The target is a Streptomyces DNA primase/polymerase bifunctional N-terminal domain-containing protein.

Target sequence: MSTTADGTQRESVATWLAESLNTPGNAHRQWAQTTVAGLALGRRFAAVRLADQLVCAVAVRAPAMTTPSAVLGALGGPVIHAPHSRRFYALVPASPPGHVLGPHAEYLGLGCFLGVPRVGDDQPDELASYWFVPMARPGALCDPIRVLDLVETGTAVLSKMAEA

Starting minibinder: SSLSEENTVRVYVFEHEGGVFAWSELFGLQAFDDDGNPAKDWVVKLPDNIEELNPIILRVLKNDKTFKLIQAAAREFIKKLQ

All structures and binding effects here are computed, not measured.

## Round 1: G28S+L46W

Variant G28S+L46W is predicted to lower affinity sharply, with no reliable bound structure. In the starting design, L46 lies against target F113 and makes a main-chain hydrogen bond with G111, while binder G28 grazes target N26. Both replacements add bulk, so crowding at either site could be responsible. The starting design remains the current lead.

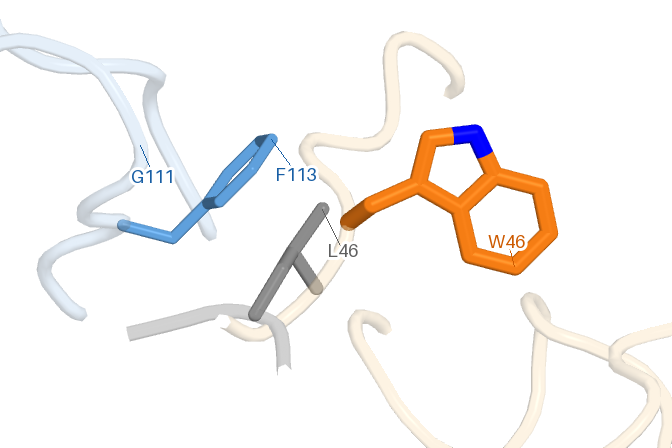
L46W is overlaid on the earlier pose near target G111 and F113, with the old side chain gray, the new one orange and target residues blue. Only one of the repeated predictions is pictured each time, with dashes for its possible hydrogen bonds; the text counts only contacts that most of the models share.

## Round 2: K40L+D41V+K45G

The computed binding outlook for K40L+D41V+K45G is strongly negative. Binder K40 rests on target V36 and A128 and hydrogen-bonds to S129, D41 hydrogen-bonds to target S85, and K45 lies against target C112. The variant cannot be placed reliably. Valine lacks aspartate's polar group and glycine may loosen the strand, but the effects cannot be separated.

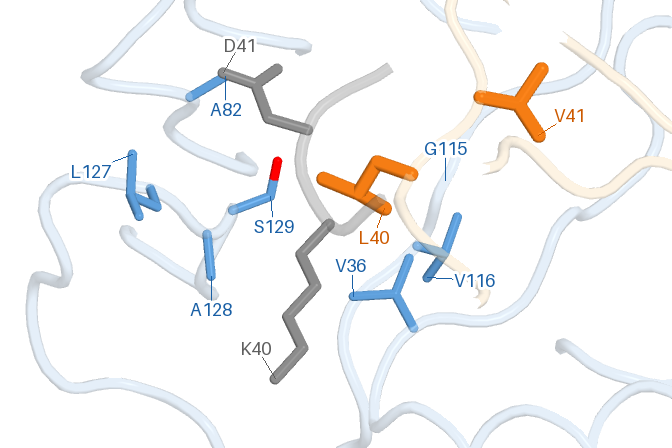
K40L+D41V is overlaid on the earlier pose near target V36, A82, A128 and S129.

## Round 3: V44Y+K45S

The expectation is that V44Y+K45S greatly weakens binding. Binder V44 pairs backbone to backbone with target F113, and K45 meets the adjacent target C112. No dependable complex emerges. A bulky ring may disturb the strand pairing, or serine may be too short to cover C112.

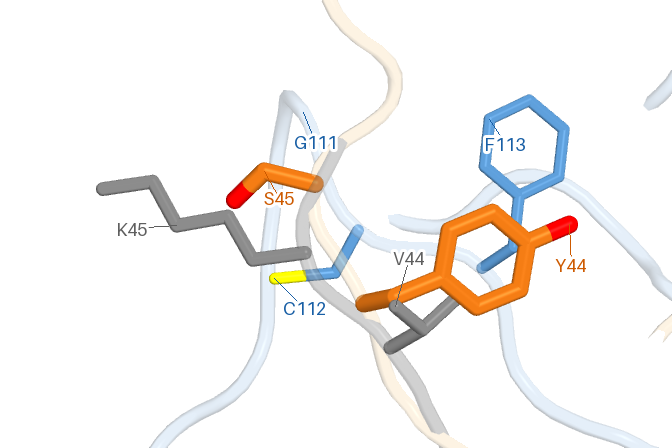
V44Y+K45S is shown with target G111, C112 and F113.

## Round 4: D41R+W42V

D41R+W42V makes predicted binding much weaker. Binder W42 spreads across target G38, F113, L114 and G115, where the glycines plausibly leave room for a broad ring. Valine would cover far less, and arginine reverses the charge facing target S85. Either could matter, as the variant's placement is uncertain.

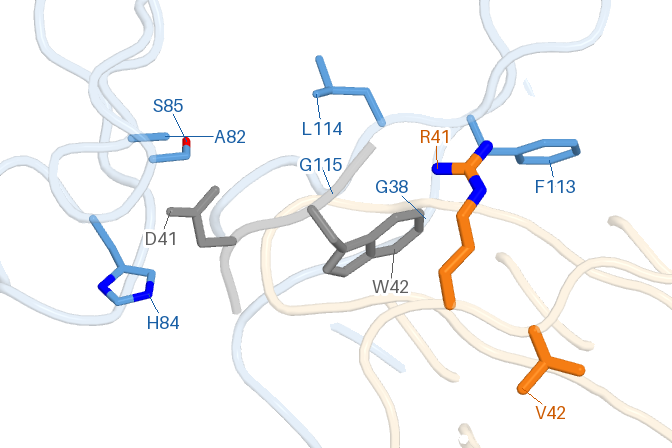
D41R+W42V is overlaid on the earlier pose near target G38, S85, F113 and G115.

## Round 5: A39W+K45Y

For A39W+K45Y, modelled affinity is far below that of the current lead. Binder A39 only brushes target V36, and K45 sits against target C112. The variant has no trustworthy binding geometry, perhaps because one or both sites cannot house a large aromatic group.

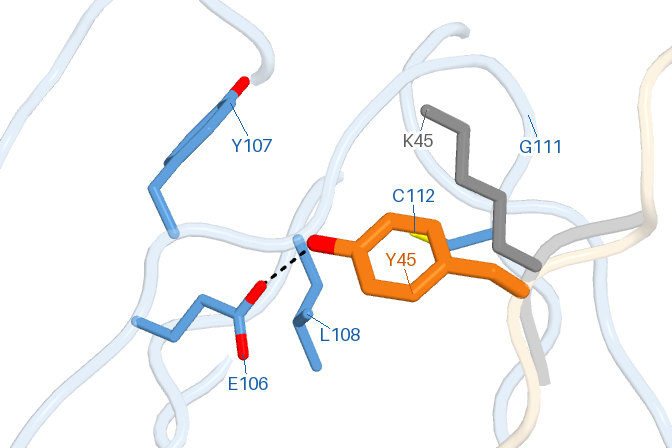
K45Y is shown with target E106, L108 and C112.

## Round 6: L26I+F27I

Carrying L26I+F27I, the design is predicted to bind more strongly than the current lead. Binder residue 26 keeps its backbone hydrogen bond to target N26, and residue 27 still only skims target N26 and Q30. These contacts do not explain the gain. Both replacements are carried forward.

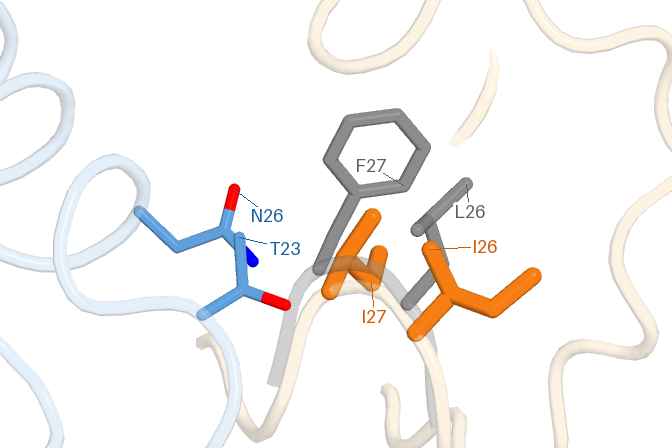
L26I+F27I is shown with target T23 and N26.

## Round 7: I27F+W42Y

Variant I27F+W42Y is predicted to enhance affinity and becomes the current lead. Y42 gives up tryptophan's packing against target F113 and L114, but keeps G38 and G115, reaches V36 and adds a hydrogen bond to the G38 backbone. The restored F27 lightly meets target N26, R29 and Q30, and binder V43 picks up target L108. The tyrosine hydroxyl may help, though neither replacement is tested alone.

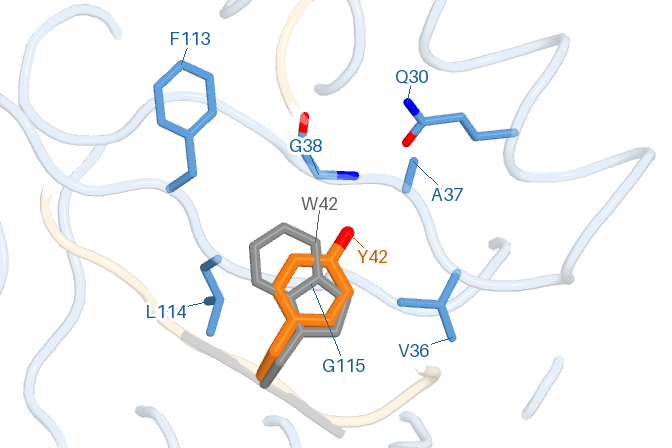
W42Y is shown with target V36, G38, F113 and G115.

## Round 8: Q30S+K40S

The predicted binding outlook for Q30S+K40S is very poor. Binder Q30 has only marginal contact with target Q30, whereas K40 lies along target V36 and A128. Serine lacks the long aliphatic stem that probably supplies this packing. Without a credible bound structure, the loss cannot be assigned to either site.

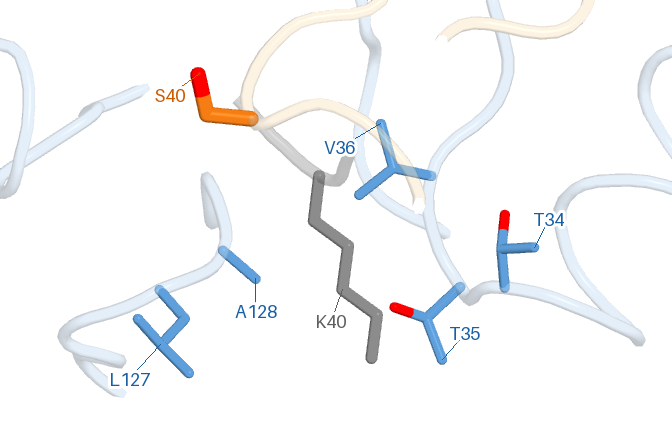
K40S is overlaid on the earlier pose near target V36, L127 and A128.

## Round 9: K40P+Y42F

K40P+Y42F is expected to weaken binding. P40 keeps the main-chain pairing with target S129, but loses the additional hydrogen bond to that residue and trades V36 for L127. F42, lacking the hydroxyl, loses the bond to target G38 and trades V36 for L114. Binder D41 gains contact with target A82 but releases the S85 backbone. The thinner hydrogen bonding plausibly accounts for the decline.

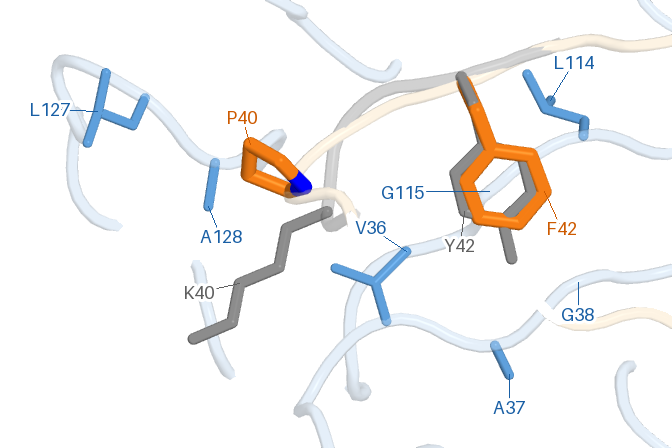
K40P+Y42F is shown with target V36, G38, L114 and L127.

## Round 10: W23E+V43A

W23E+V43A makes computed binding far weaker. In the current lead, W23 leans on target F113, and V43 nestles among target Y89, L108 and L114. The variant finds no convincing placement. Putting a charge beside F113 and shrinking the valine probably both erode hydrophobic contact, and losing W23 may also unsettle the binder's fold.

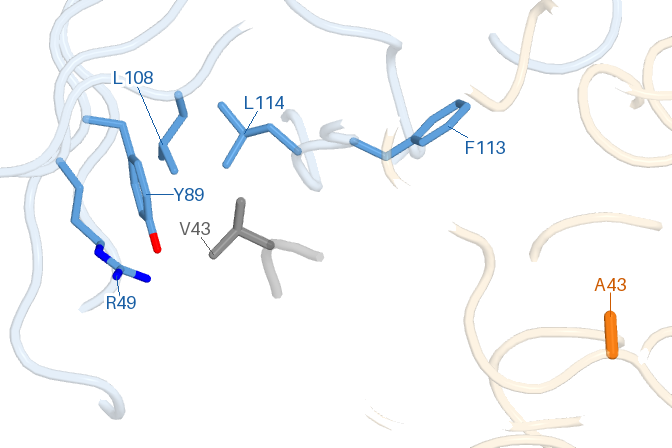
V43A is overlaid on the earlier pose near target Y89, L108 and L114.

## Round 11: Q30M+Y42W+L58F

For Q30M+Y42W+L58F, predicted affinity is higher, and this variant becomes the current lead. M30 settles against target Q30, which glutamine was only grazing. W42 regains target F113 and L114 at the cost of V36 and the G38 hydrogen bond. Binder residue 58 has no persistent target contact before or after, so any effect there is presumably indirect.

Elsewhere, binder I26 shifts its backbone hydrogen bond from target N26 to R29 and packs there too. The backbone of binder E25 takes over N26, and V43 loses target L108. A closer fit along the target helix may explain the gain, but no single replacement can be credited.

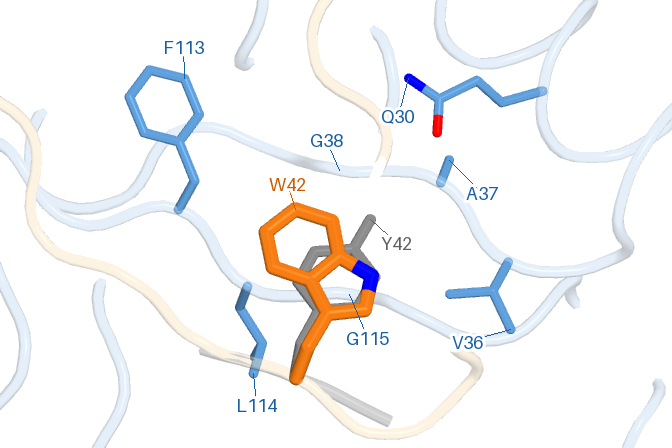
Y42W is shown with target G38, F113, L114 and G115.

## Round 12: M30I+F67T

Carrying M30I+F67T, the design is modelled as a weaker binder than the current lead. I30 still contacts target Q30. T67 swaps phenylalanine's packing against target Q33 and T34 for a hydrogen bond to Q33, and binder I26 stops packing against target R29. The new polar contact apparently does not repay the lost surface.

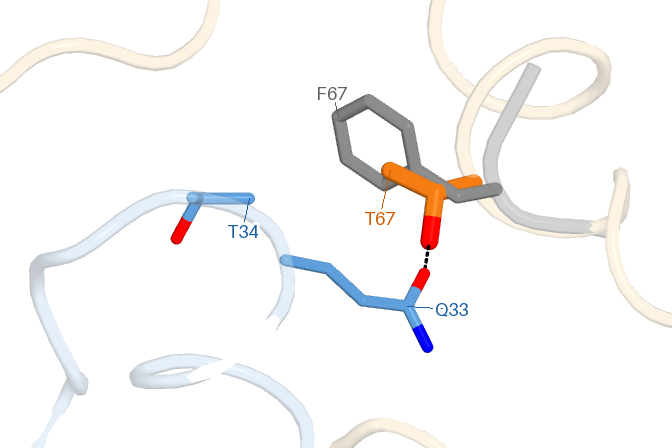
F67T is shown with target Q33 and T34.

## Round 13: K40H+L46A+F67R

Variant K40H+L46A+F67R is predicted to lower affinity severely. It alters the side chains that cover target V36 and A128 (K40), F113 (L46), and Q33 and T34 (F67). No reliable complex results. Histidine and alanine have less reach, and arginine puts a charge in place of a nonpolar ring, so packing losses may accumulate.

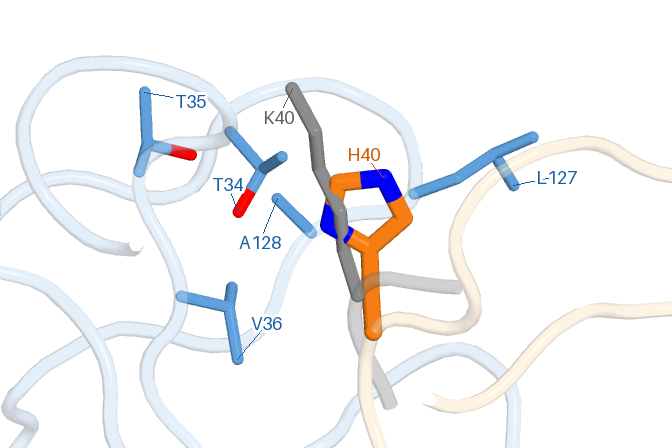
K40H is shown with target V36, L127 and A128.

## Round 14: I26F+F27D+L29E

The modelled binding outlook for I26F+F27D+L29E is strongly negative. In the current lead, these binder residues hydrogen-bond through their backbones to target R29 or Q30. I26 and F27 also pack along that helix, and L29 reaches target F113. The variant's geometry is unresolved. Acidic groups may be costly to bury here even near an arginine, and F26 may add crowding.

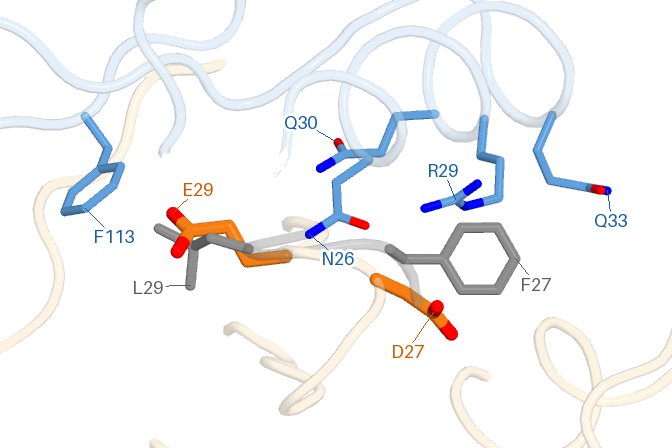
F27D+L29E is overlaid on the earlier pose near target R29, Q30 and F113.

## Round 15: S24L+K45L+F67Q

The prediction is that S24L+K45L+F67Q weakens binding greatly. Binder S24 sits just within reach of target N26, K45 meets target C112, and F67 covers target Q33 and T34. With no dependable model of the complex, crowding at 24, lost charge at 45 and the missing ring at 67 all remain possible causes.

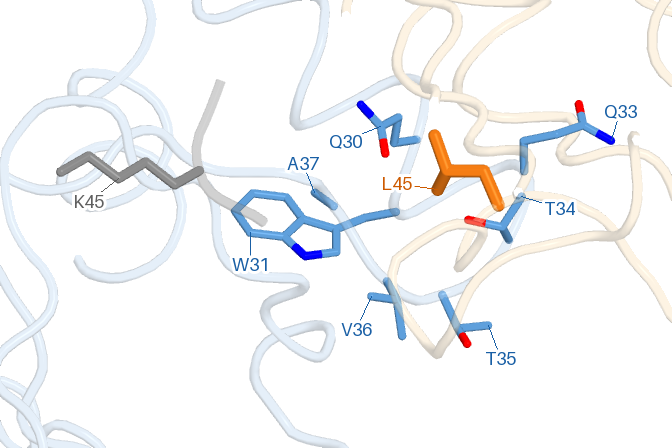
K45L is shown in a view that includes target Q30, Q33, T34 and V36.

## Round 16: I26L+K45R

I26L+K45R leaves predicted binding about the same, and the current lead stays. L26 keeps the packing and backbone hydrogen bond with target R29, and R45 rests on target C112 as lysine does. Both replacements preserve side-chain character, which probably explains the tolerance.

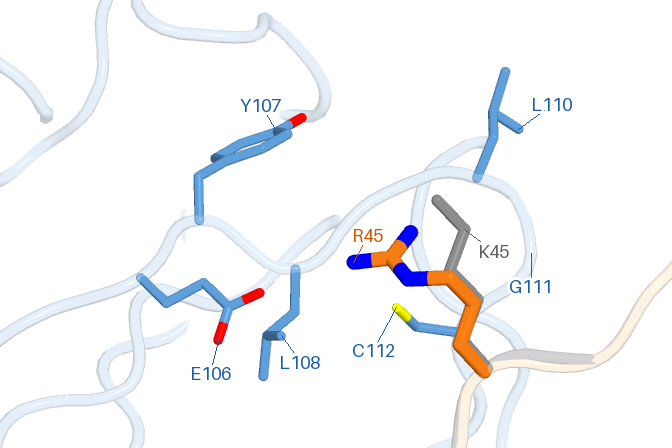
K45R is shown with target E106, L108 and C112.

## What the predictions favor

The best design overall comes from round 11: SSLSEENTVRVYVFEHEGGVFAWSEIFGLMAFDDDGNPAKDWVVKLPDNIEELNPIIFRVLKNDKTFKLIQAAAREFIKKLQ

It differs from the start by L26I+Q30M+L58F and is predicted to bind far better, with a confidently modelled interface.

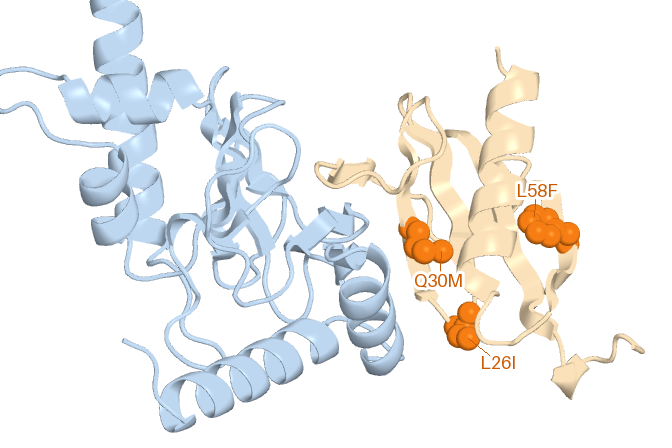
The whole final complex is shown with the target pale blue, the binder pale orange and side chains that differ from the start as orange spheres.

The predictions favor a binder segment from 40 to 46 whose backbone pairs with target S129, G115, F113 and G111. Its center calls for a large aromatic residue at 42, over target G38 and G115, where tryptophan and tyrosine each appear in an improved variant. Around it, the favored designs keep lysine at 40, aspartate at 41 for target S85, valines at 43 and 44, and leucine at 46. A long basic side chain, lysine or arginine, suits 45.

Along the target helix, the predictions favor hydrophobic binder residues: isoleucine or leucine at 26, phenylalanine or isoleucine at 27, methionine at 30, and phenylalanine at 67 against target Q33 and T34. Binder W23 and L29 help cover target F113.

The predictions argue against trimming these packing side chains, putting charges at 23, 27, 29 or 67, and placing large rings at 39, 44, 45 or 46. Every round combines replacements, so the preference at any single position remains an inference.